# An antibody interface with CyaY, mutation by mutation

The starting design was an antibody Fv that sat across the strands and adjoining loops of CyaY, an iron-sulfur cluster assembly protein from Buchnera aphidicola. All structures and outcomes described here were computed predictions, untested by experiment.

Target sequence: MKINQSNFNIIYNKILFNIENYLDNFNSKNDIDYENNYQMMIISFSKTNKIIISKQESLKQIWLATRDNGYHFNYQNSNWICNRSKRNFWSILEESFYLQGKEKVNFKKFLK

Starting design: VH: QVQLVQSGAEVKKPGASVKVSCKASGYTFTGYGIHWVRQAPGQGLEWMGYIDPLDGQTKYNEKFRGKATMTSDTSASTAYMELSSLRSDDTAVYYCARQKGGFLYLAYWGQGTTVTVSS VL: DIVMTQSPSTLSASVGDRVTITCKASQDLIFLLAWYQQKPGKAPKLLISDADDLESGVPSRFSGSGSGTEFTLTISSLQPDDFATYFCQQTFDITLTFGQGTKLEIK

Predicted structure:
Amino acid sequence: MKINQSNFNIIYNKILFNIENYLDNFNSKNDIDYENNYQMMIISFSKTNKIIISKQESLKQIWLATRDNGYHFNYQNSNWICNRSKRNFWSILEESFYLQGKEKVNFKKFLK
Amino acid sequence: QVQLVQSGAEVKKPGASVKVSCKASGYTFTGYGIHWVRQAPGQGLEWMGYIDPLDGQTKYNEKFRGKATMTSDTSASTAYMELSSLRSDDTAVYYCARQKGGFLYLAYWGQGTTVTVSS
Amino acid sequence: DIVMTQSPSTLSASVGDRVTITCKASQDLIFLLAWYQQKPGKAPKLLISDADDLESGVPSRFSGSGSGTEFTLTISSLQPDDFATYFCQQTFDITLTFGQGTKLEIK
Repeated sequence: MKINQSNFNIIYNKILFNIENYLDNFNSKNDIDYENNYQMMIISFSKTNKIIISKQESLKQIWLATRDNGYHFNYQNSNWICNRSKRNFWSILEESFYLQGKEKVNFKKFLK
Repeated sequence: QVQLVQSGAEVKKPGASVKVSCKASGYTFTGYGIHWVRQAPGQGLEWMGYIDPLDGQTKYNEKFRGKATMTSDTSASTAYMELSSLRSDDTAVYYCARQKGGFLYLAYWGQGTTVTVSS
Repeated sequence: DIVMTQSPSTLSASVGDRVTITCKASQDLIFLLAWYQQKPGKAPKLLISDADDLESGVPSRFSGSGSGTEFTLTISSLQPDDFATYFCQQTFDITLTFGQGTKLEIK
């Protein structure tokens, strides 16, 4: 499936919904707070350790930011692939939960 | 230690162009975006755009689209911003800045480059 | 673009005063707001990230607060080194925008 402006937002919103639903049912070791306004999701483990997921609609990219790194994802073959590392969004998000929050999550069911 | 060192002041005539350099040191240049910020005399700060040095991806403030061109040279760890068709109201100090990790806070700034456009 | 409006534009105060600068956003930023200090002839210096998170090396008399659309910078006991221009900046959107600035002058 090729991504265009009309389906980009649908795909992005589904990603945020899946994360929100996962976190609502996740038995975390420590408190996790999140805010989601459908343009941006902020997942907070502490004052300084957080994950920000945002969309860049004109670029058709998903952005993921932490205190250490910024990642930009393009849609390729039904996956979101990072420009820098060539890793997929869900794998980087799993890593970010561990590095920022010491939480083990499993997003494998969202991979294609 | 992160440092951004910009090229020196420039005096130009209307209609000319100018290319400002921003040499980075103390970190992996391709790891973080470089932003450009303008400040006209006695005025506030105005974001011009950014470049991702890894792949050359840019985002411009609409006001500067067609006026500014942002590039980088990874072998020289240097970002560039070129202004074309200079007018007197392009007279300003131009800053480069690096973001704080993946967050869009501008934590590291160059010293600024004064560009003066006069006939 | 997200419009950032600072008030006041100029503030006159004395050493020892408590001062407050307000920044309003045209849309909800959650807490994605920075404060910068700029002295004449110098580059801006990041003071506060995430609305209330002091950057390393910033004196504790500086504090930030707010969320959503309204944010404040407070200096609890003004020192001579604090006379400068202050800017807020949103980081919610990649098209970064600054407030117009607040010039803090000695009285």

Numbering is sequential along each chain. HC and LC mark the antibody's heavy and light chains, and residues without a chain label belong to CyaY.

At the centre, HC Phe103 lay against Lys50, Ile52, Ala65, Thr66 and Arg67, while HC Gly102 formed a backbone hydrogen bond with Thr66. HC Tyr50 rested on Trp63, and HC Asp52 paired with Arg84. The light chain covered Met40 and Ile42 with hydrophobic side chains and formed salt bridges to Lys47 and Lys50.

## Round 1: HC tyrosine 50 to serine

Mutating HC tyrosine 50 to serine appeared severely detrimental to predicted binding. The tyrosine, in CDR-H2, had packed against Trp63, whereas the variant could not be placed reliably on the target. Small, polar serine probably could not replace the ring's broad surface. The starting sequence remained the working design.

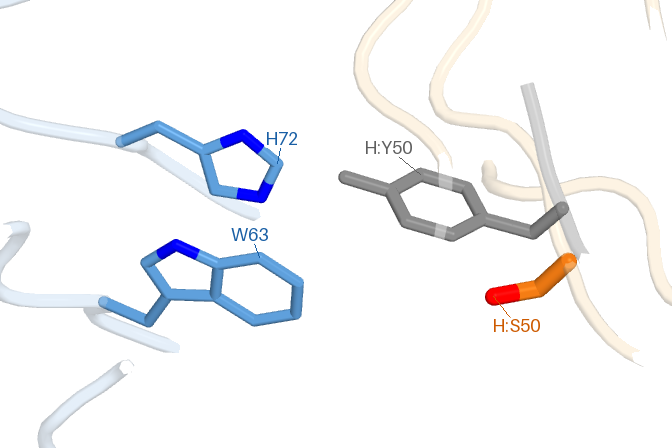
HC tyrosine 50 to serine near Trp63 and His72, with the old side chain gray, the new one orange and target residues blue. Only one of the repeated predictions is pictured each time, with dashes for its possible hydrogen bonds; only those that persist from model to model count as bonds in the text.

## Round 2: HC leucine 54 to phenylalanine

With HC leucine 54 changed to phenylalanine, modelled binding improved. The CDR-H2 leucine had touched Asn83 and Arg84, while phenylalanine lay against Arg84 alone. A flat ring can stack on arginine's positively charged group, which may explain the gain. The mutation entered the working design.

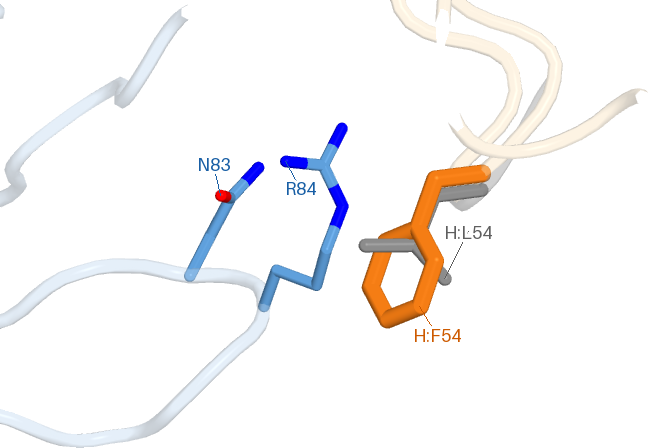
HC leucine 54 to phenylalanine beside Asn83 and Arg84.

## Round 3: LC aspartate 53 to isoleucine

The LC aspartate 53 to isoleucine variant was expected to bind about as well as the working design. This CDR-L2 position kept its contact with Lys47 and also reached Thr48. The extra packing may have offset the loss of a negative charge beside lysine. Aspartate was retained.

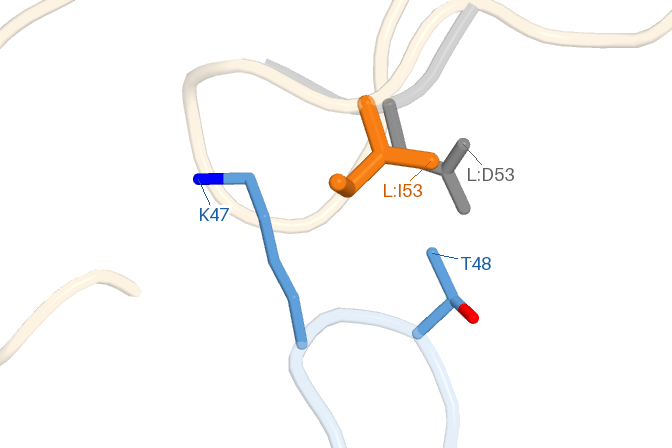
LC aspartate 53 to isoleucine beside Lys47 and Thr48.

## Round 4: HC tyrosine 32 to lysine

HC tyrosine 32 to lysine left predicted binding essentially flat. The CDR-H1 tyrosine had only grazed Asp68. Lysine hydrogen-bonded to that residue's backbone, and HC Phe54 gained contact with Asn83. Surface hydrogen bonds compete with water, so the net benefit may have been negligible. The mutation was not kept.

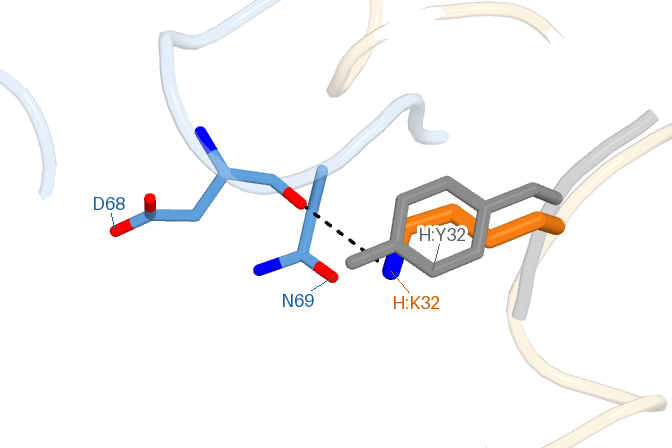
HC tyrosine 32 to lysine near Asp68 and Asn69.

## Round 5: LC phenylalanine 31 to tryptophan

Changing LC phenylalanine 31 to tryptophan lowered the computed affinity. Phenylalanine, in CDR-L1, had lain against both Ile42 and Lys50, but tryptophan kept only Ile42. The larger ring apparently fitted this patch less well, and phenylalanine stayed.

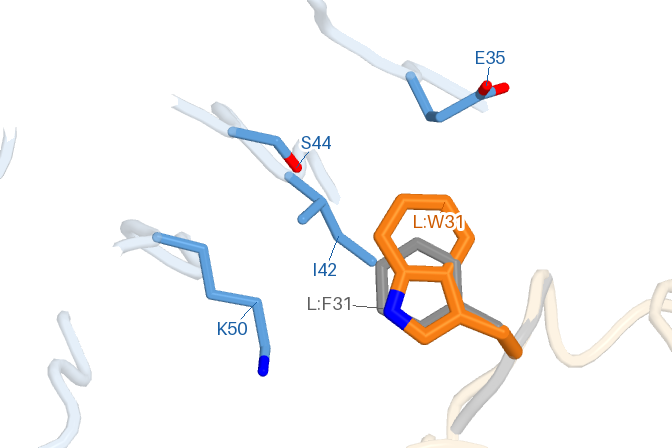
LC phenylalanine 31 to tryptophan among Glu35, Ile42, Ser44 and Lys50.

## Round 6: HC glycine 31 to lysine

For HC glycine 31 to lysine, the predicted binding outlook was positive. Glycine, in CDR-H1, had brushed Arg84, and lysine added only glancing contacts with Asp68 and Asn69. These hardly explained the gain, although attraction to the negative charge of Asp68 may have contributed. Lysine joined the working design.

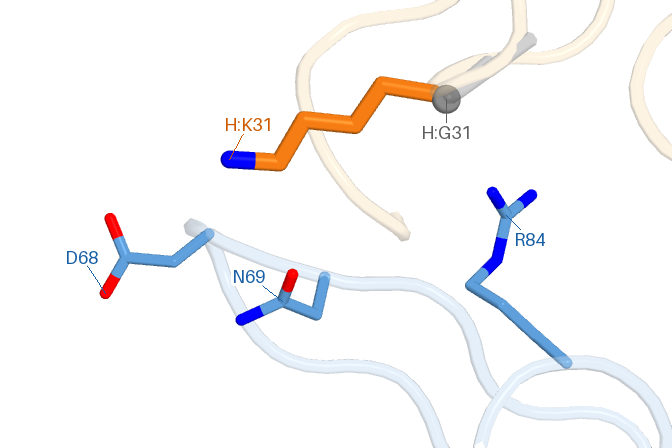
HC glycine 31 to lysine near Asp68, Asn69 and Arg84.

## Round 7: LC aspartate 53 to isoleucine

On the updated working design, LC aspartate 53 to isoleucine appeared inconsequential for predicted binding. Isoleucine again added Thr48 to the Lys47 contact. Elsewhere, HC Lys31 hydrogen-bonded to the Asp68 backbone, HC Tyr32 settled against Asp68, and LC Leu32 reached Ile52. The added contacts brought no clear advantage, and aspartate stayed.

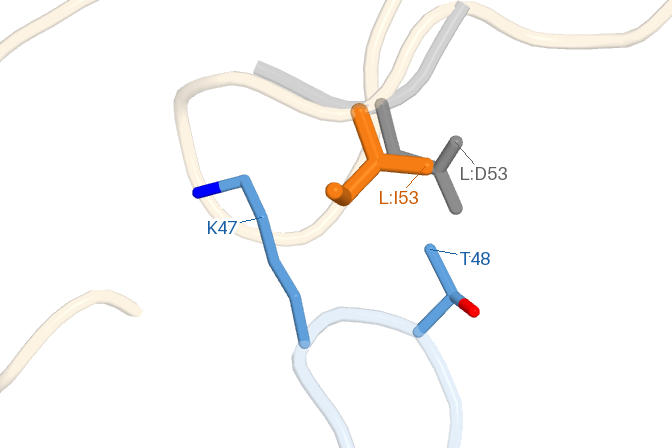
LC aspartate 53 to isoleucine with Lys47 and Thr48.

## Round 8: HC lysine 31 to aspartate

With HC lysine 31 changed to aspartate, modelled binding deteriorated. Aspartate replaced lysine's loose contacts with a salt bridge to Arg84, which by itself would have suggested a gain. One possible reading was that nearby Asp68 favored a positive charge here and repelled a negative one. Lysine was retained.

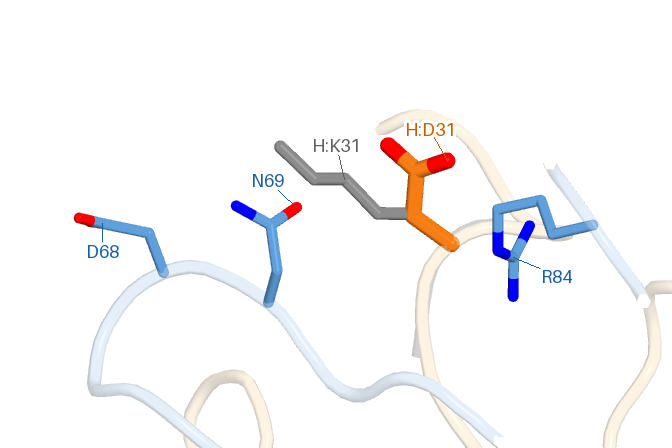
HC lysine 31 to aspartate near Asp68, Asn69 and Arg84.

## Round 9: HC tyrosine 50 to tryptophan, LC phenylalanines 31 and 92 to tyrosine

The variant combining HC tyrosine 50 to tryptophan with LC phenylalanines 31 and 92 to tyrosine was expected to bind more tightly than the working design. HC Trp50 kept the Trp63 contact and extended its broader ring to His72. LC Tyr31 preserved the packing against Ile42 and Lys50. In CDR-L3, LC Tyr92 stayed on Met40 and, now carrying a hydroxyl, hydrogen-bonded to Asn37 where phenylalanine had simply packed.

HC Gly102 also gained a backbone hydrogen bond with Asn69, and LC Leu32 reached Ile52. No single mutation could be credited, and all three were carried forward.

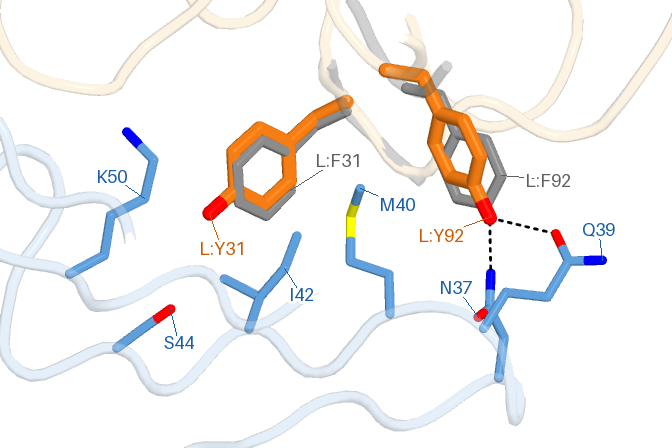
LC phenylalanines 31 and 92 to tyrosine among Asn37, Gln39, Met40, Ile42, Ser44 and Lys50.

## Round 10: HC glycine 101 to alanine

HC glycine 101 to alanine sent predicted binding sharply down. This CDR-H3 glycine had skimmed the stretch from Thr66 to Gly70. Alanine pressed against Asp68, and the backbone hydrogen bonds from HC Gly102 to Thr66 and Asn69 disappeared, as did that from HC Thr30 to Arg84. Even a methyl group seemed enough to displace the loop, so glycine stayed.

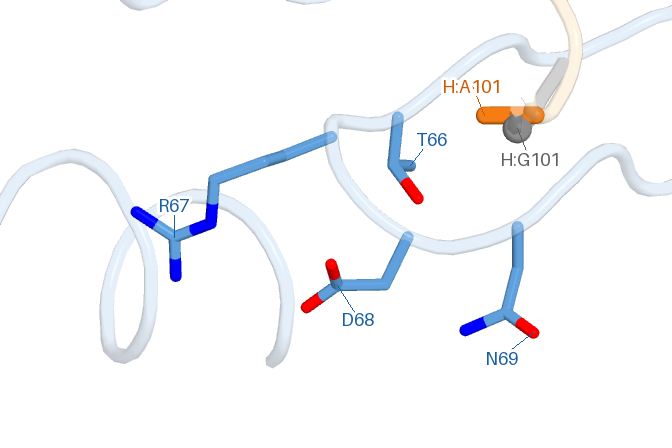
HC glycine 101 to alanine beside Thr66, Arg67, Asp68 and Asn69.

## Round 11: HC tryptophan 50 to methionine

Changing HC tryptophan 50 to methionine kept the computed affinity about the same. Methionine lost the His72 contact and only brushed Trp63. The hydrogen bonds from HC Asp52 to His72 and from HC Gly102 to Asn69 also went, suggesting that they were dispensable. A sizeable nonpolar side chain apparently sufficed here, though the working design kept tryptophan.

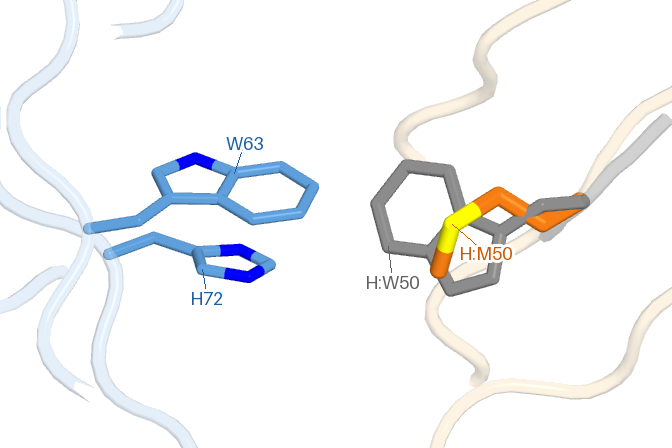
HC tryptophan 50 to methionine near Trp63 and His72.

## Round 12: HC lysine 100 to alanine, glycine 102 to tyrosine and phenylalanine 103 to proline

For HC lysine 100 to alanine, glycine 102 to tyrosine and phenylalanine 103 to proline together, the predicted outlook was strongly negative. No dependable binding arrangement emerged. HC Lys100 had scarcely touched Arg67, but the other two residues had supplied the central backbone bonds and aromatic packing. Tyrosine's bulk or proline's rigidity could have disrupted these, although the effects could not be separated. None was kept.

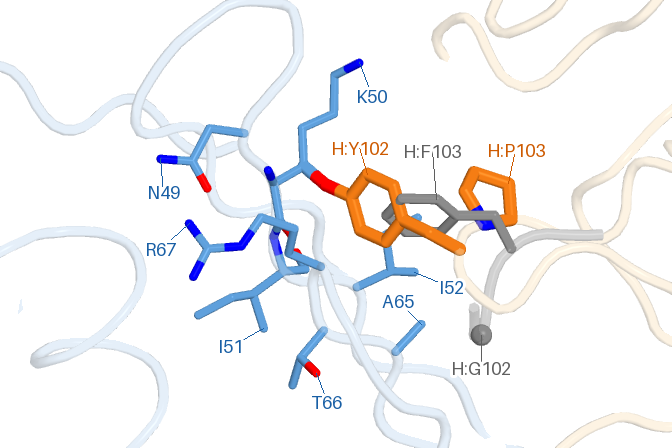
HC glycine 102 to tyrosine and phenylalanine 103 to proline near Lys50, Ile52, Ala65, Thr66 and Arg67.

## Round 13: HC tryptophan 50 to glutamate

HC tryptophan 50 to glutamate appeared detrimental to predicted binding. Like methionine, glutamate left His72, barely reached Trp63 and cost the same neighbouring hydrogen bonds. LC Leu32 also lost Ile52. Since methionine had tolerated most of these losses, the likelier penalty was a charge placed beside an aromatic surface. Tryptophan stayed.

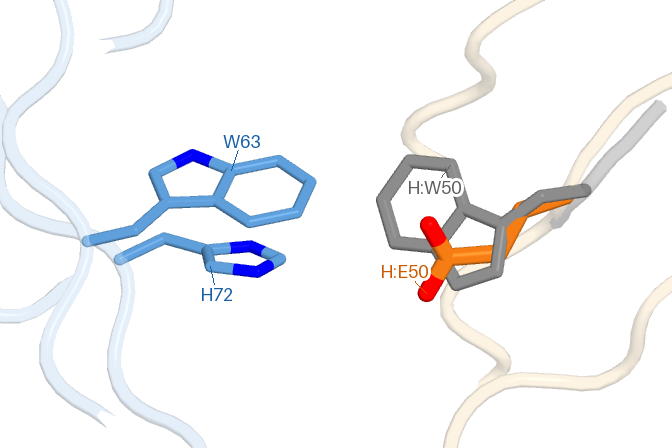
HC tryptophan 50 to glutamate near Trp63 and His72.

## Round 14: HC glutamine 57 to serine, glycine 101 to glutamate and phenylalanine 103 to methionine

With HC glutamine 57 to serine, glycine 101 to glutamate and phenylalanine 103 to methionine, modelled binding deteriorated greatly. HC Gln57 had rested on Leu59, and the other two had lain along the Thr66 region, but the variant's contacts could not be assigned with confidence. Round 10 made crowding at HC position 101 a plausible cause without excluding the other mutations. The working design was unchanged.

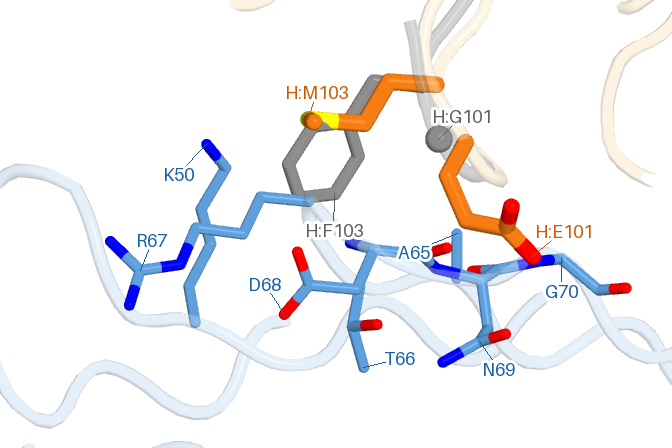
HC glycine 101 to glutamate and phenylalanine 103 to methionine, laid onto the earlier pose near Lys50 and Ala65 through Gly70.

## Round 15: HC phenylalanine 54 to methionine, glycine 102 to asparagine and phenylalanine 103 to leucine

The variant with HC phenylalanine 54 to methionine, glycine 102 to asparagine and phenylalanine 103 to leucine was expected to bind far less tightly than the working design. Its position on CyaY was uncertain. It removed the rings lying on Arg84 and the central patch, and added a side chain where glycine had bonded to Thr66 and Asn69. Any of these could have contributed, and none was retained.

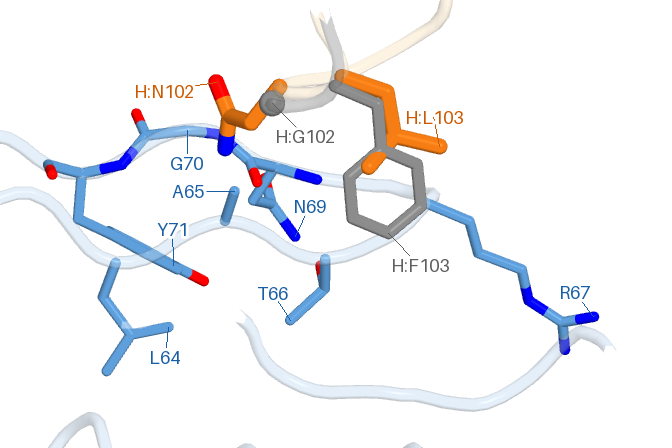
HC glycine 102 to asparagine and phenylalanine 103 to leucine, laid onto the earlier pose near Ala65, Thr66, Arg67 and Asn69.

## The resulting design

The best design was that of round 9, carrying HC Lys31, Trp50 and Phe54 with LC Tyr31 and Tyr92. It was predicted to bind far better than the start, and its interface was modelled with confidence.

Final design: VH: QVQLVQSGAEVKKPGASVKVSCKASGYTFTKYGIHWVRQAPGQGLEWMGWIDPFDGQTKYNEKFRGKATMTSDTSASTAYMELSSLRSDDTAVYYCARQKGGFLYLAYWGQGTTVTVSS VL: DIVMTQSPSTLSASVGDRVTITCKASQDLIYLLAWYQQKPGKAPKLLISDADDLESGVPSRFSGSGSGTEFTLTISSLQPDDFATYFCQQTYDITLTFGQGTKLEIK

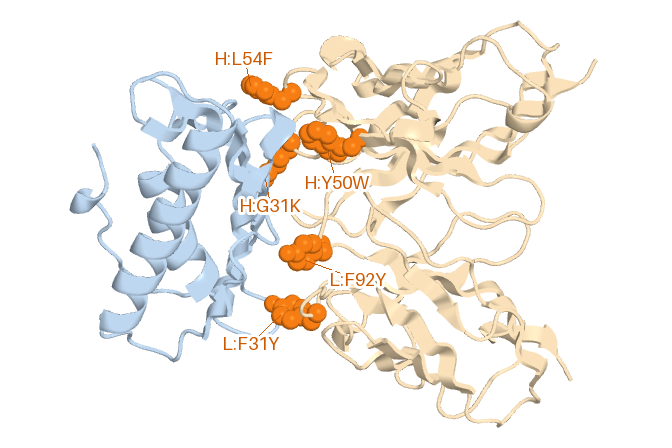
The final complex, with CyaY pale blue, the antibody pale orange and side chains that differ from the start as orange spheres.

## What CyaY wants from a binder

The predictions favored a CDR-H3 lying close along Thr66 to Gly70, with glycine at HC 101. HC Gly102 and Phe103 carried the central contacts, although they were only changed in combinations. Around this core, the models preferred a sizeable, largely nonpolar side chain at HC 50 facing Trp63, an aromatic ring at HC 54 against Arg84, and lysine at HC 31 near Asp68.

The favored light chain covered Met40 and Ile42 with aliphatic residues at LC 30 and 32 and single aromatic rings at LC 31 and 92. Aspartates at HC 52, LC 50 and LC 52 met Arg84, Lys50 and Lys47 respectively, but were never varied.

The predictions argued against adding bulk at the CDR-H3 glycines, serine or glutamate at HC 50, aspartate at HC 31 and tryptophan at LC 31.